The target is a phage protein with the sequence: MFRIIFPNTWYVDHHGTPCRILRSTHNKVHYIRKGRTCIASMFRFNHDFEPVNKADADRIAEEIETAEHIKKLRAIRRK

The starting antibody Fv, numbered sequentially along each chain, is: VH: QVQLQQPGAEVVKPGASVRLSCKASGYIFTLSIINWVKQRPGQGLEWIGNINIRNGKINHNEKFKSKATLTADTSSSTAYMQLSSLTSDDSAVYYCARSMQRGGKFLYWGQGTTLTVSS VL: DVQMTQSPASLSVSVGETVTITCRASENINKELAWYQQKQGKSPQLLVYAASLLDAGVPSRFSGSGSGTQYSLKINSLQSEDFGSYYCQHYKNGLSTFGSGTKLEIK

Computed backbone of the complex, before any changes:
């Protein structure tokens, strides 16, 4: 099943992490995940990633940041 | 982080119904398919069915089609499975598990709810 | 409905041995197959999906293979933490069936 993979579109991986597509070739996808450039084979990309709109990607990222902030505050509270 | 939260235990009487819950967090609930799995003590895993949260589509293992009713509430990010006409054969651990919209592997699992049907 | 036949039902093996667990599907499942490990009292955990892809963090001593109707999970150089139960699962067409399971005991 073909999907066209456009640059600057958003996906989530199977862990729920938002990823932004940089570019794709016949057999590779280059993307940013957690601020780092990553490469997946087309085979793995097709199994592990789902498209998401930007609004949902932003909401997920905000939820991740909030969860990390709360975790840091709890660690400070113990000390 | 993706989590599926289930109550630890439920105790019910034969003939009653029970609604088991699976609360999701750490991802967009509407991107999920929630699967339900039964495991009796000392036995293997049985797939009960799933619900596609995006479009509401439900699939059942035929064995469970009249036993289990699958629903979801997107406002609370919670999936439900109602089990009807309970008997001792329904005493088991029930897991929920998430798969992607394209279906497939169950990467995230709840901790399971132990259902005890006692006379 | 697709049926899954898993063998063996149980194994007693020593640390350092190589173990192979097999699953046969009643029809071609096009590599839409996963393997799970379950420790007693815990939820199952994904090891392998798409017949041969290892989930992140799964040790490389685990490998999956197969196509069509026949699939295998191989554990090289078995470690003490590998004991537990193992299940295959097809997920073809949005449906699912688990194999009956393999209990792996370490001696």

All structures and binding outcomes here come from computation, not from measurement.

## Design 1: VH 107 and VL 49

Introducing VH L107->F and VL Y49->V lowers predicted affinity relative to the starting Fv, our first reference. In CDR-H3, L107 rests against target H14 and H15, whereas phenylalanine reaches only H14. Framework residue VL Y49 lies against target H14 and hydrogen-bonds to D48; the short, nonpolar valine only grazes D48. VH K105 also lets go of target H14. Either mutation could be responsible, and neither is kept.

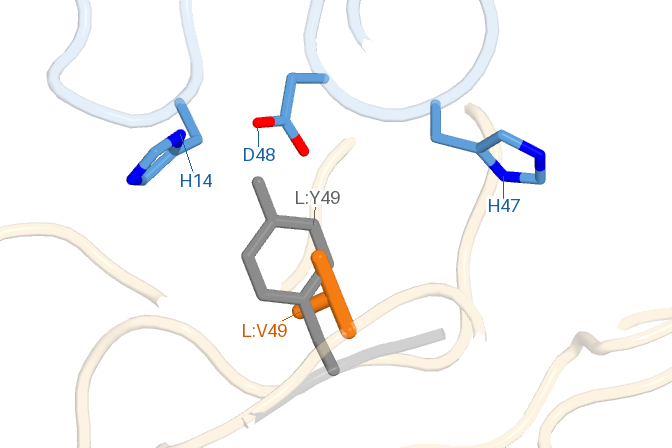
VL Y49->V near target H14, H47 and D48, with the old side chain gray, the new one orange and the target blue. Each close-up shows one of several predicted models, with close polar atoms joined by dashes; the text counts only contacts that most of the models share.

## Design 2: VH 98 and 108

VH R98->L with Y108->W likely gives a poorer binder than the reference. Both sit in CDR-H3. R98 brushes target H14 and E50, while leucine makes no lasting contact. Tryptophan covers target H14 and H15 but lacks the tyrosine's hydrogen bond to H15, and VH K105 again loses H14. The larger ring apparently does not make up for these losses.

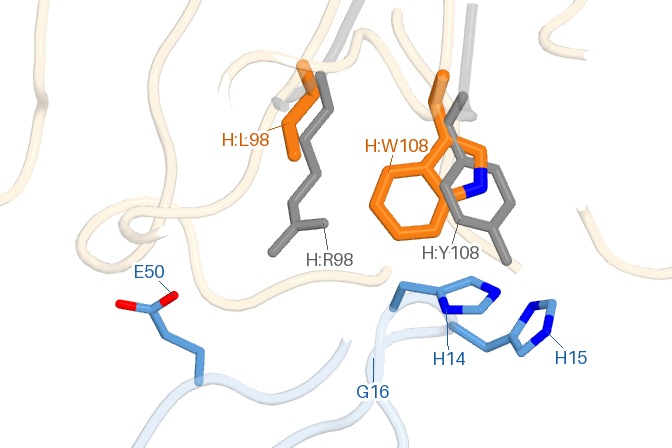
VH Y108->W and R98->L with target H14, H15, G16 and E50.

## Design 3: VH 105

This design carries VH K105->S and is predicted to underperform the reference. The CDR-H3 lysine lies along target H14, hydrogen-bonds to it and to the H47 backbone, and forms a salt bridge with D48. Serine keeps none of this, probably because it lacks both the reach and the charge. The lysine stays.

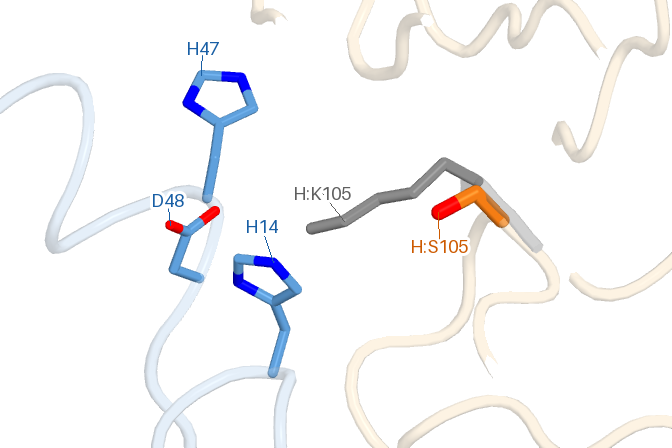
VH K105->S beside target H14, H47 and D48.

## Design 4: VH 105 and 108

Following VH K105->H and Y108->T, the complex shows impaired predicted binding. No reliable bound structure emerges, so the new contacts are unknown. Histidine is shorter than lysine and mostly neutral, and threonine has no ring to lay against target H15, so either could plausibly weaken the interface.

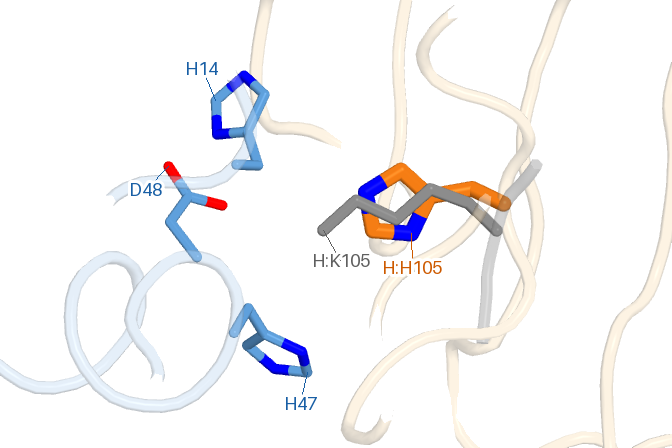
VH K105->H with target H14, H47 and D48.

## Design 5: VH 103 and VL 55

Introducing VH G103->H and VL D55->E raises predicted affinity. In CDR-H3, the glycine has no stable contact, but histidine settles against target H47 and D48 and hydrogen-bonds to the F49 backbone. In CDR-L2, the aspartate hardly reaches target H14, whereas glutamate, one carbon longer, hydrogen-bonds to both H14 and H15.

These gains seem to outweigh the loss of the VH K105 salt bridge and the VH Y108 hydrogen bond. The two mutations share the credit, and this design becomes the reference.

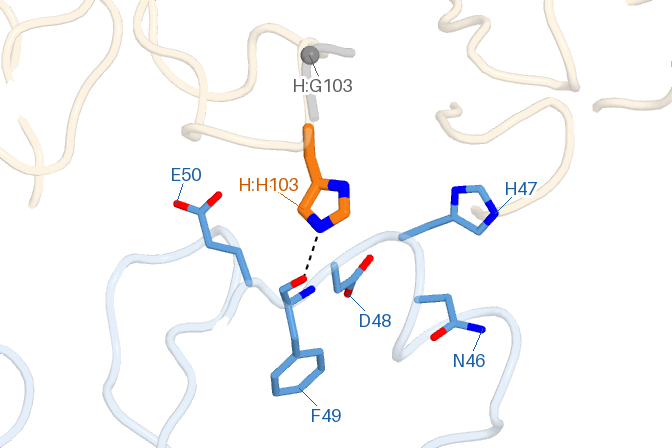
VH G103->H with target N46, H47, D48, F49 and E50.

## Design 6: VH 107 and 108, VL 50

VH L107->K, VH Y108->H and VL A50->V together likely make a much poorer binder than the reference. The original VH residues contact the target's H14–H15 loop, and VL A50 in CDR-L2 sits against target F43 and H47. A new charge by the histidines or extra bulk by the helix may fit badly, but the complex is modelled too uncertainly to tell.

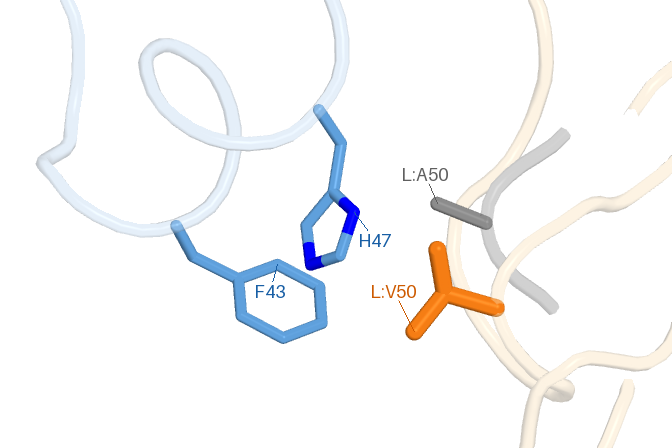
VL A50->V next to target F43 and H47.

## Design 7: VH 31 and 107, VL 53

With VH L31->I, VH L107->I and VL L53->W, the Fv is expected to underperform the reference. In CDR-H1, I31 keeps target I60 and adds V12, while I107 keeps target H14 but loses H15. In CDR-L2, tryptophan meets the same target F43 and R44 as leucine, so its bulk finds no new partner. These mixed changes single out no cause.

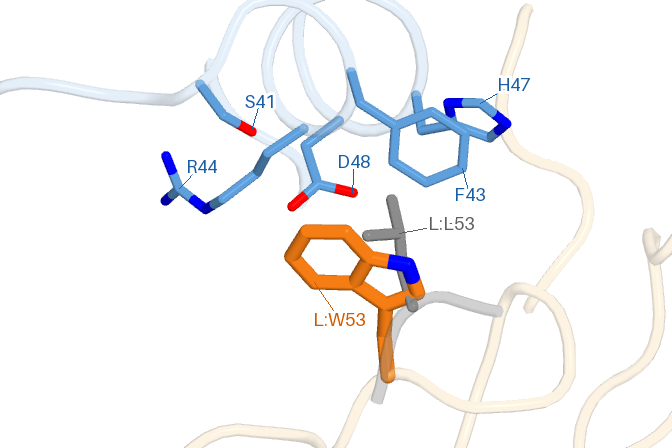
VL L53->W with target S41, F43, R44, H47 and D48.

## Design 8: VH 98 and VL 53

After VH R98->H and VL L53->I, modelled binding is weaker. Histidine gives up the arginine's faint contact with target H14, and isoleucine still rests on target F43 and R44. Such small differences do not explain the result, and the reference stands.

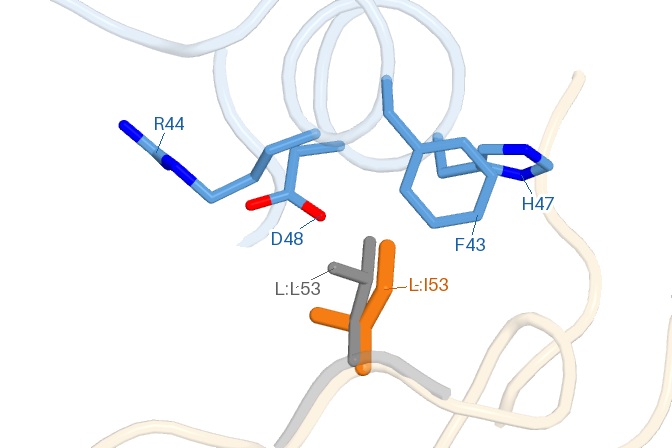
VL L53->I with target F43, R44, H47 and D48.

## Design 9: VH 100

Introducing VH M100->H sharply reduces predicted affinity. The flexible CDR-H3 methionine nestles among target V12, D13, H14, F49 and E50. Histidine retains only H14 and E50 of these, though it forms hydrogen bonds to E50 and the D48 backbone. Meanwhile, VH R102 loses its backbone hydrogen bond to target E50 and its packing against E50 and P51. The rigid ring may unsettle the loop, costing more than its new bonds return.

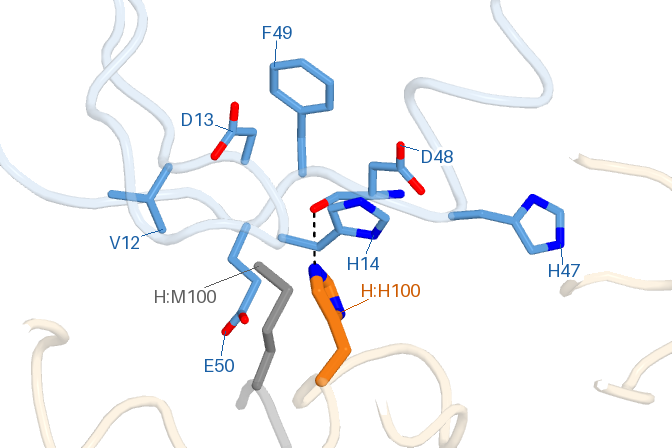
VH M100->H among target V12, D13, H14, H47, D48, F49 and E50.

## Design 10: VH 31 and 108

VH L31->R plus Y108->D likely yields a far poorer binder than the reference. Arginine abandons the leucine's hydrophobic contact with target I60 and only skims V12, E50, P51 and V52. Aspartate loses the tyrosine's contact with target H15, and VH Y27 and I28 also shed contacts. Both mutations put a charge where packing used to be, a plausible reason for the drop.

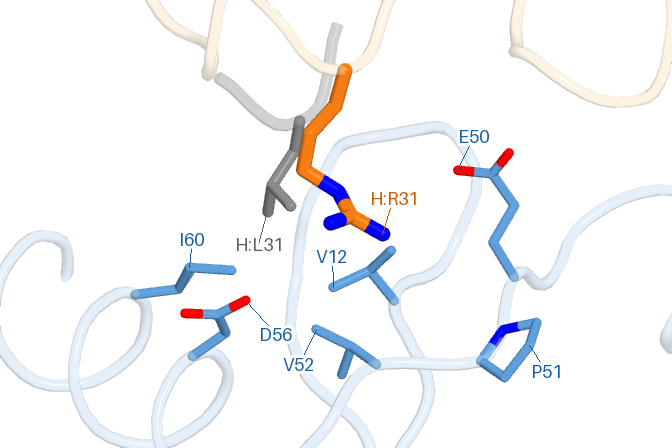
VH L31->R with target V12, E50, P51, V52, D56 and I60.

## Design 11: VH 105

Here VH K105->S, now on the design 5 background, is predicted to fall far short of the reference. Serine again makes no stable contact, giving up target H14 and the H47 backbone, and VH H103 shifts its hydrogen bond from the target F49 backbone to that of H47. The lysine has no salt bridge in this reference, so its value probably lies largely in its reach and hydrogen bonding.

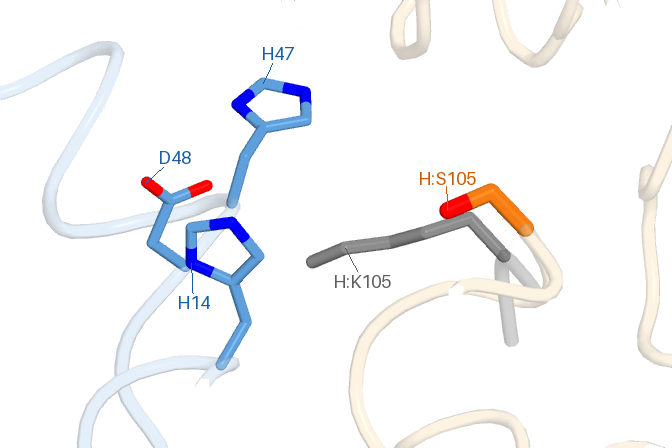
VH K105->S near target H14, H47 and D48.

## Design 12: VH 108 and VL 49

Following VH Y108->F and VL Y49->F, predicted binding is essentially unchanged. F108 still lies against target H15. VL F49 keeps target H14 and D48 but loses H47 and the hydrogen bond to D48. VH K105 trades its hydrogen bond with target H14 for a salt bridge with D48. The rings thus appear to matter more than the hydroxyls. With no gain, the reference keeps both tyrosines.

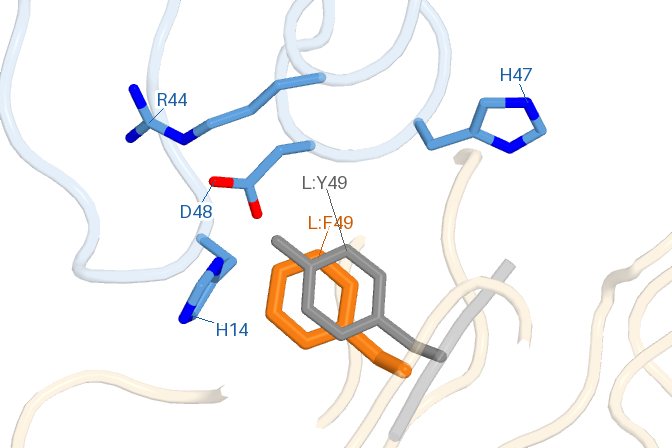
VL Y49->F with target H14, R44, H47 and D48.

## Design 13: VH 100 and 107, VL 32

Introducing VH M100->Q, VH L107->V and VL E32->M increases predicted affinity. Glutamine loses target V12, D13 and F49, keeps H14 and E50, and hydrogen-bonds to the D48 backbone. This resembles the histidine of design 9, but VH R102 now stays in contact, perhaps because glutamine is more flexible.

V107 retains target H14 without H15, VH L31 picks up target V52, and VL position 32 in CDR-L1 has no stable contact before or after. The source of the gain is unclear, and all three mutations enter the new reference.

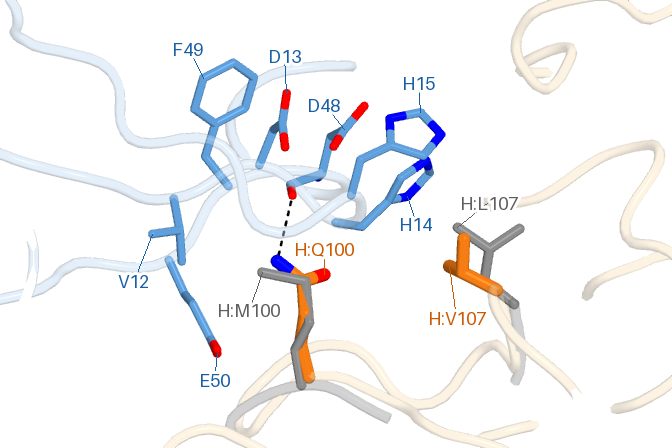
VH M100->Q and L107->V with target V12, D13, H14, H15, D48, F49 and E50.

## Design 14: VH 27 and 101, VL 53

VH Y27->F, VH Q101->W and VL L53->F likely produce a much poorer binder than the reference. In CDR-H1, F27 loses target G16. In CDR-H3, W101 preserves the packing and backbone hydrogen bond with target E50, and VL F53 stays on target F43 and R44. The larger rings add no partners, while VH H103 and K105 lose their hydrogen bonds to the target backbone. CDR-H3 may be displaced, despite a restored K105 salt bridge.

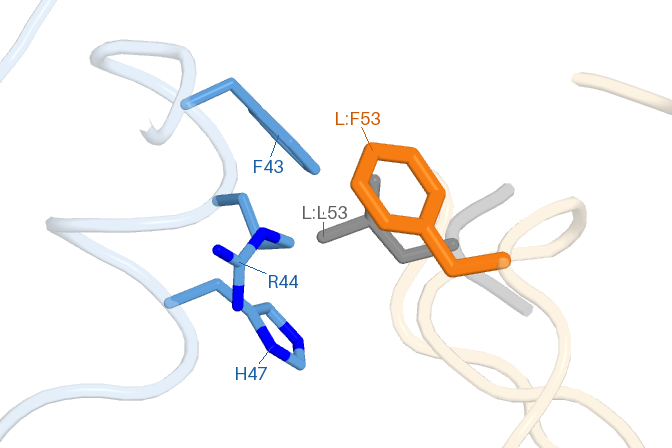
VL L53->F against target F43, R44 and H47.

## Design 15: VH 28

This design carries VH I28->L and is predicted to outperform the reference. In CDR-H1, isoleucine lies against the target helix at D56, R59 and I60, whereas leucine contacts target G16. VH Y27 moves the opposite way, leaving G16 to lie against target D56 and R59 and hydrogen-bond to D56. The gain probably comes from this exchange, which puts a hydrogen-bonding ring on a partly charged helix. The mutation is kept.

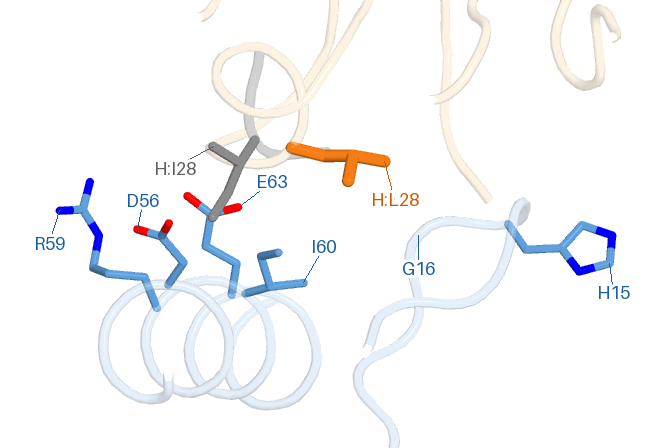
VH I28->L with target H15, G16, D56, R59, I60 and E63.

## What this target wants

Design 15 is the best overall, with a confidently modelled interface and far better predicted binding than the start. It carries VH I28->L, M100->Q, G103->H and L107->V, and VL E32->M and D55->E.

Its sequence is: VH: QVQLQQPGAEVVKPGASVRLSCKASGYLFTLSIINWVKQRPGQGLEWIGNINIRNGKINHNEKFKSKATLTADTSSSTAYMQLSSLTSDDSAVYYCARSQQRHGKFVYWGQGTTLTVSS VL: DVQMTQSPASLSVSVGETVTITCRASENINKMLAWYQQKQGKSPQLLVYAASLLEAGVPSRFSGSGSGTQYSLKINSLQSEDFGSYYCQHYKNGLSTFGSGTKLEIK

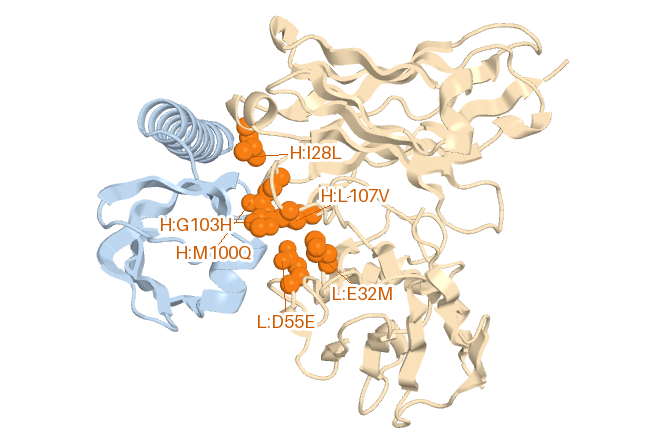
The final complex, with the target pale blue, the binder pale orange and side chains that differ from the start as orange spheres.

The predictions favor surrounding target H14 and H15 with long hydrogen-bonding side chains, VH K105 and VL E55, backed by aromatic rings at VH 108 and VL 49 and an aliphatic residue at VH 107. Along target H47 to P51, they favor a CDR-H3 that engages the backbone, with a flexible glutamine or methionine at VH 100, histidine at VH 103, and backbone hydrogen bonds from VH Q101 and R102 to E50.

At the edges, the favored designs keep VL A50 and L53 against target F43. On the helix bearing target D56, they place VH Y27, positioned with help from L28, alongside VH L31 and a salt bridge from VH R54.

The clearest things to avoid are serine at VH 105 and histidine at VH 100, each predicted to weaken binding on its own. Charges at VH 31, 107 or 108 and replacements of VH R98 or VL L53 also look unfavorable, though they appear only alongside other mutations.